Engineer: What is the target?

Analyst: An XRE family transcriptional regulator from Paracoccaceae, possibly just one domain of it. The site is mostly helical, with nonpolar side chains interspersed with charged ones.

Engineer: The target sequence is MSTTPYRDTDLAQFIAKRVLELRPKTQADIASEAGFVNGNFLSMLKAGNSKLALDRVPALAGALECDPALLMRLALEQTVGSTAALALQEILGTPVSANERLWLAEIRDAAGNIDPRPTARARATIRGLFGK

Our starting 64-residue minibinder is MTLEEAAERARRIVEEGPALTEEEREDFLRFIDFVERSDLPEETWRNFLALAVAAVRAANEAAQ

In silico complex, binder last:
Amino acid sequence: MSTTPYRDTDLAQFIAKRVLELRPKTQADIASEAGFVNGNFLSMLKAGNSKLALDRVPALAGALECDPALLMRLALEQTVGSTAALALQEILGTPVSANERLWLAEIRDAAGNIDPRPTARARATIRGLFGK
Amino acid sequence: MTLEEAAERARRIVEEGPALTEEEREDFLRFIDFVERSDLPEETWRNFLALAVAAVRAANEAAQ
């Protein structure tokens, strides 16, 4: 029936985006560093064919050069299914890294908690900070 | 709370979780064993075990 049951999960989307961001590091390099014996497994995670076993998270986080707590959160949401993942998000909030939490705190302080919309000007300013 | 105490608490919650499938329960238990046997920094194993507990509780809530 479905060959990609995890395609729409935040984990699969995160992995696909992170693989692109890490170029010229290859999928083969990432898989090797994560200890994946099956050469297709990373591609299966990206495509949503397979879920990420929880005990593989620390090694994959190292290979993806990302916050292991963030990756664990995404893996847990993939494991428990969409309804439970929504409940988890209500308990813990949107999955963000430790550094992202610092950015959010700064935005809230600067904005005075008015919940500002990200305008085109604001978006361009932020992109400019990172040379974009 | 020590790592052993935190891991035992997490195992109890996983084993008693009515909403988990047998496969999900085994996945969580295997993960908790991995966390306990690994030489992870304290902040890391605390976060991992807390997240696992939260996920099991969320699954139980969703089943109601």

How firm is the evidence?

Analyst: Every structure and binding effect here is computed, and none is measured. Each binder mutant is compared with the baseline, the best design so far.

Engineer: What does N47E do, in the binder's helix 3?

Analyst: Asn47 has no contacts to report, because the starting design cannot be placed reliably on the target. The mutation is expected to enhance affinity and becomes the baseline. Glu47 rests against target Ala69, perhaps helping the helix settle.

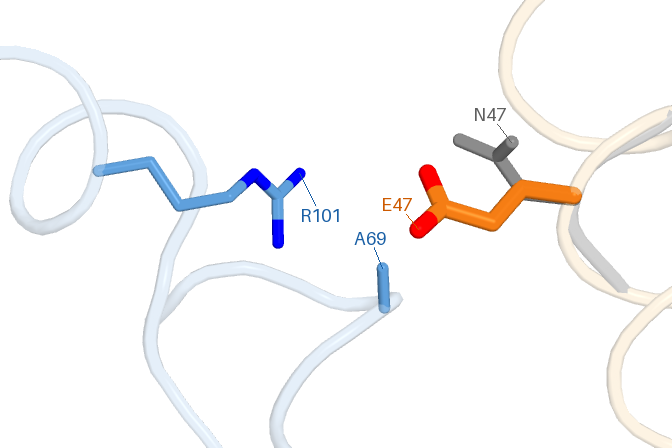
N47E beside target Ala69 and Arg101, with the old side chain gray, the new one orange and target residues blue. Here and below, any dashes link polar atoms that lie close in one sampled model; the text follows the consensus of the predictions, so the two can differ.

Engineer: And A58M, further along that helix?

Analyst: Ala58 sits against target Ala87 and Leu88. Methionine brings a large predicted loss, so alanine stays. The binder's position becomes uncertain, suggesting too little room for a long side chain.

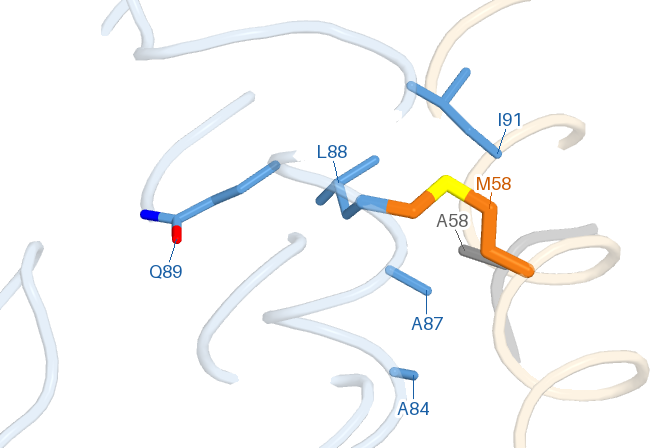
A58M among target Ala84, Ala87, Leu88, Gln89 and Ile91.

Engineer: What about E47D?

Analyst: This shortens the glutamate lying against target Ala69. It scores below the baseline, and no dependable binding mode emerges. Aspartate keeps the charge but is as short as the original asparagine, so reach or glutamate's greater helix preference may matter.

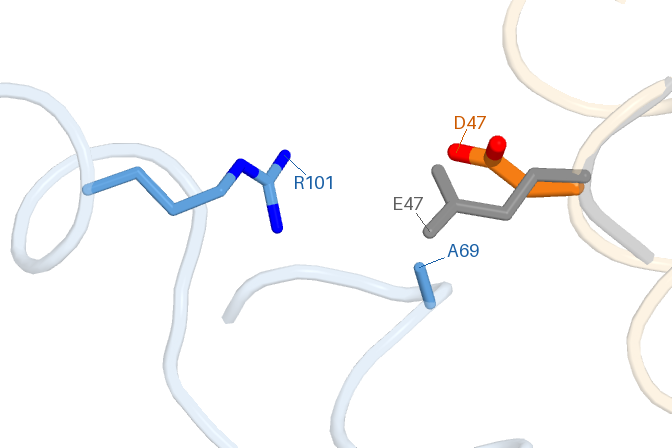
E47D near target Ala69 and Arg101.

Engineer: How does E24Q fare in helix 2?

Analyst: Glu24 only grazes target Thr79 and Val80. The mutant is a better predicted binder and is carried forward. Gln24 hydrogen-bonds to the backbone of both residues, and binder Phe28 gains contact with Thr79. The amide can donate hydrogen bonds, unlike a carboxylate, which probably suits backbone carbonyls.

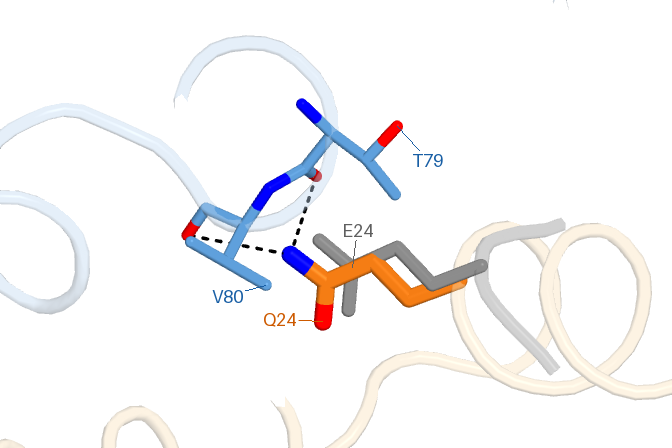
E24Q with target Thr79 and Val80.

Engineer: And A59V in helix 3?

Analyst: Ala59 makes slight contact with target Ala84. Valine gives a predicted gain and joins the baseline. It nestles against target Val80 and Ala84, likely filling spare nonpolar space, while binder Arg57 picks up target Ile91.

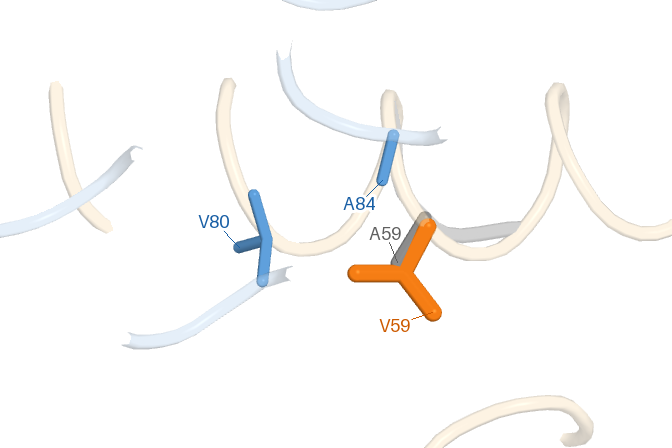
A59V with target Val80 and Ala84.

Engineer: What happens with L51T?

Analyst: Binder Leu51, in helix 3, leans on target Met72. The mutation is expected to reduce affinity sharply and is dropped. Thr51 touches target Leu76 instead. A short, partly polar side chain probably covers this greasy patch less well.

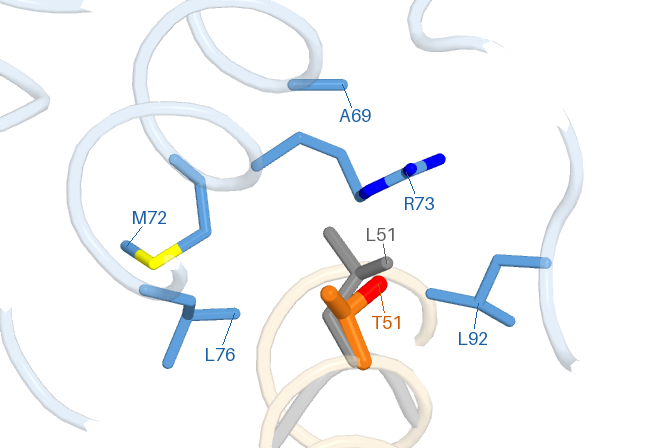
L51T among target Ala69, Met72, Arg73, Leu76 and Leu92.

Engineer: What about F28M?

Analyst: Phe28, in helix 2, spans target Leu54, Leu76 and Thr79. The mutant is a poorer predicted binder, so the ring stays. Met28 merely brushes Thr79, and target Leu76 loses binder Ala55 while gaining binder Leu51. A flexible chain seems unable to replace the ring's broad surface.

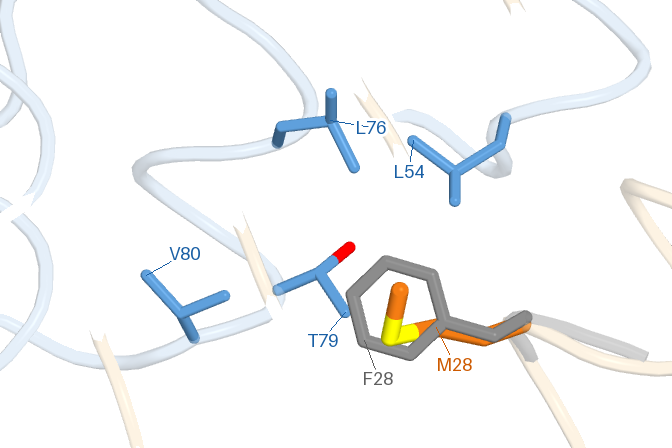
F28M with target Leu54, Leu76, Thr79 and Val80.

Engineer: And R30K, on the same helix?

Analyst: Arg30 lies at the fringe of target Asp55. The predicted affinity is essentially unchanged, and the baseline keeps arginine. Lys30 makes equally faint contact, suggesting that the choice between these positive residues matters little.

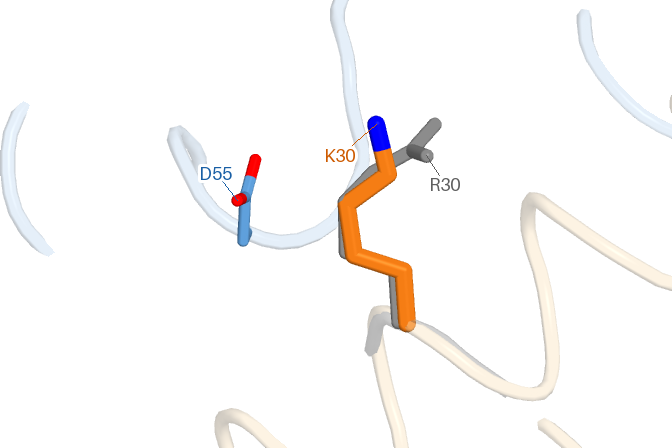
R30K near target Asp55.

Engineer: How about F28R?

Analyst: This again replaces the ring covering target Leu54, Leu76 and Thr79. It scores far below the baseline, and the complex can no longer be modelled with confidence. Burying a charge among leucines is probably costly, on top of losing the ring.

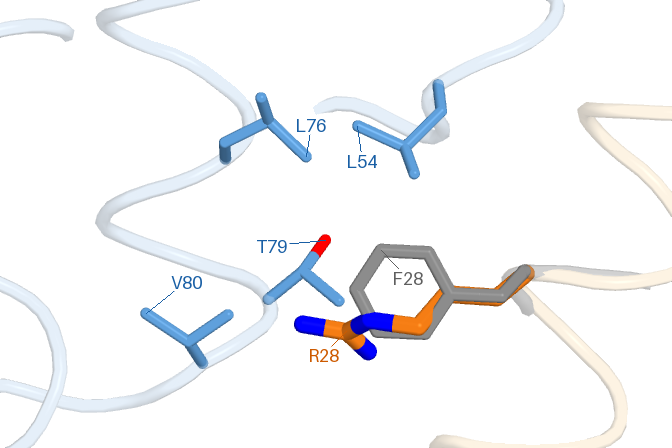
F28R laid onto the earlier design's pose, with target Leu54, Leu76, Thr79 and Val80.

Engineer: What does F34A do?

Analyst: Phe34, in helix 2, lies across target Asp55 and Pro58. The result is a predicted loss, so phenylalanine remains. Ala34 keeps Asp55 but misses Pro58. Aromatic rings stack well against proline, which may be what is lost.

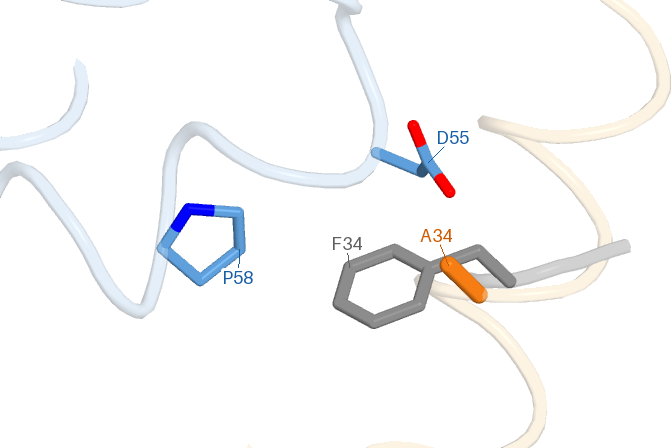
F34A with target Asp55 and Pro58.

Engineer: And E23A?

Analyst: Glu23, in helix 2, forms a salt bridge with Lys51 in a target loop. The mutant is a much poorer predicted binder and is set aside. Ala23 holds no lasting contact with the target, so the charge pair appears important.

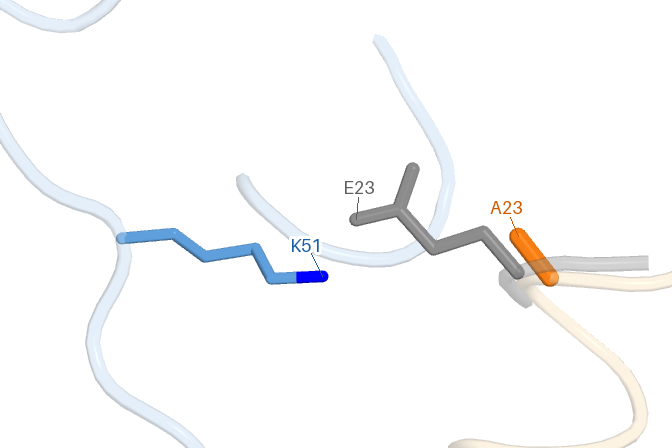
E23A near target Lys51.

Engineer: What about F48V in helix 3?

Analyst: Phe48 contacts target Pro58, Pro68 and Met72. Valine is expected to reduce affinity greatly and is not kept. The binder's placement turns unreliable. Valine may be too short to reach Met72, and its branching near the backbone suits helices poorly.

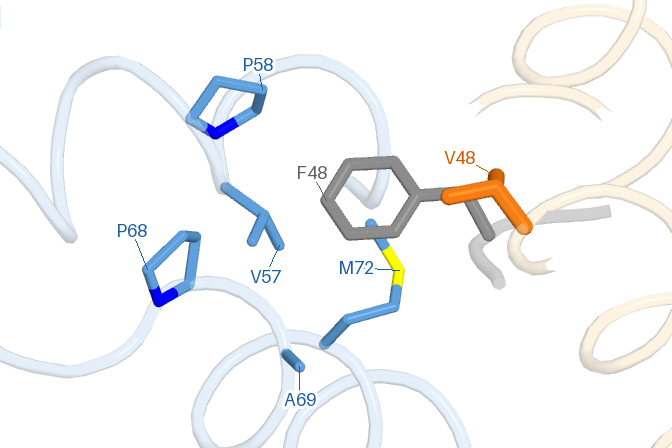
F48V among target Val57, Pro58, Pro68, Ala69 and Met72.

Engineer: How does D27K turn out?

Analyst: Asp27, a helical turn from Glu23, also makes a salt bridge with target Lys51. Reversing its charge causes a large predicted loss, so aspartate stays. No trustworthy arrangement is found, plausibly because the bridge is gone and two lysines would repel.

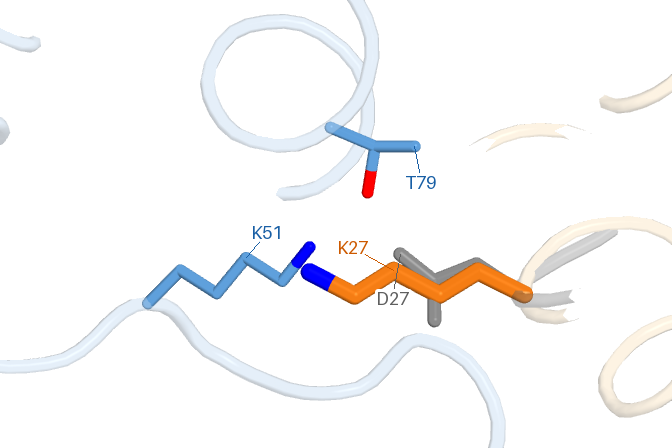
D27K laid onto the earlier design's pose, with target Lys51 and Thr79.

Engineer: And E61R, late in helix 3?

Analyst: Glu61 only skims target Ala87 and Ile91. The mutant scores above the baseline and replaces it. Arg61 lies against Ala87 and forms a salt bridge with target Glu90, though binder Arg57 loses Ile91. Turning a like charge into an opposite one near Glu90 is the likely benefit.

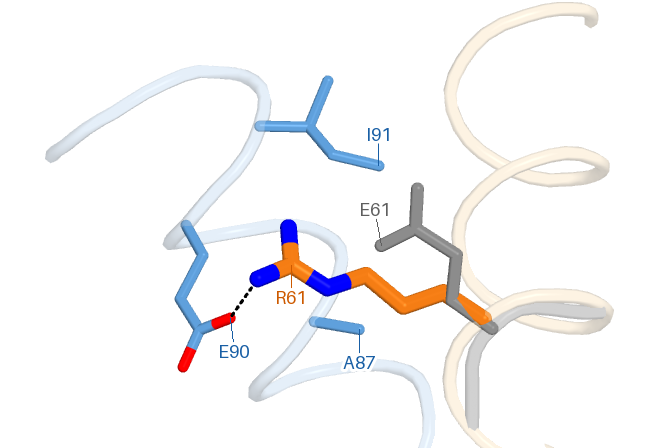
E61R with target Ala87, Glu90 and Ile91.

Engineer: What about D27A?

Analyst: This swaps the aspartate paired with target Lys51 for a small neutral residue. It is a far poorer predicted binder and is discarded. The binding mode is again uncertain. Since alanine adds no repulsion, losing the aspartate seems enough to explain both results at this position.

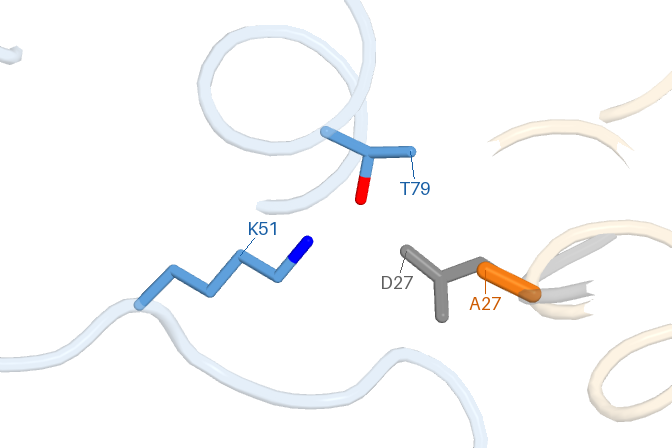
D27A laid onto the earlier design's pose, with target Lys51 and Thr79.

Engineer: And F48L?

Analyst: The ring being replaced touches target Pro58, Pro68 and Met72. Leucine is expected to enhance affinity and enters the baseline. Leu48 keeps only Met72, but binder Leu51 gains target Ala69 and Arg73. Leucine reaches further than valine yet is less bulky than phenylalanine, which may let the helix seat more closely.

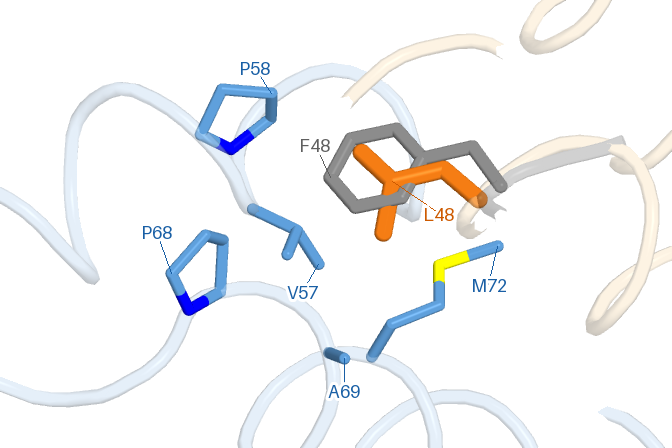
F48L among target Val57, Pro58, Pro68, Ala69 and Met72.

Engineer: Which design comes out best overall?

Analyst: The one combining N47E, E24Q, A59V, E61R and F48L. It is a far better predicted binder than the start, with a confidently modelled interface. Its sequence is MTLEEAAERARRIVEEGPALTEEQREDFLRFIDFVERSDLPEETWRELLALAVAAVRAVNRAAQ

Some contacts differ in this complex. Binder Glu47 also forms a salt bridge with target Arg101. Gln24 keeps its hydrogen bond only to target Thr79, and Arg61 rests on target Ile91, so its bridge to Glu90 is less certain.

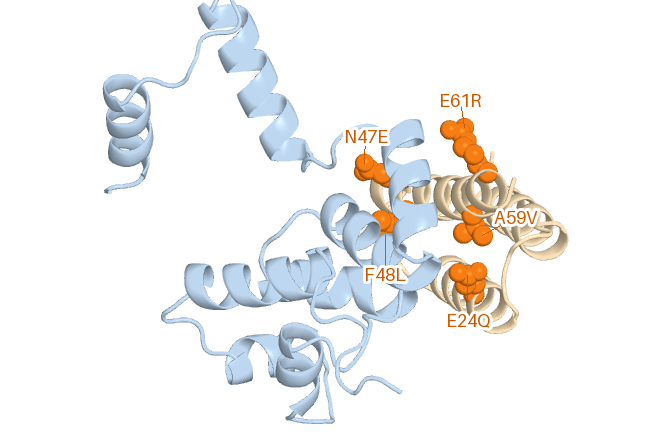
The whole final complex, with the target pale blue, the binder pale orange and side chains that differ from the start as orange spheres.

Engineer: So what does this target want from a binder?

Analyst: The predictions favor a closely fitted nonpolar core with polar anchors around it. On binder helix 2, that means acidic residues at 23 and 27 for target Lys51, and glutamine at 24 for the backbone at target Thr79. Phenylalanine is preferred at 28, over target Leu54 and Leu76, and at 34, over target Pro58. Binder Phe31 and Leu40 also contact the target, but their importance is untested.

On helix 3, they favor glutamate at 47 near target Ala69 and Arg101, leucines at 48 and 51 around target Met72, and a small residue at 58 against target Ala87 and Leu88. Valine suits 59, beside target Val80 and Ala84, and arginine suits 61, near target Glu90 and Ile91.

They disfavor removing either acid facing Lys51, replacing the rings at 28 or 34, shortening the glutamate at 47, short branched residues at 48 or 51, and bulk at 58.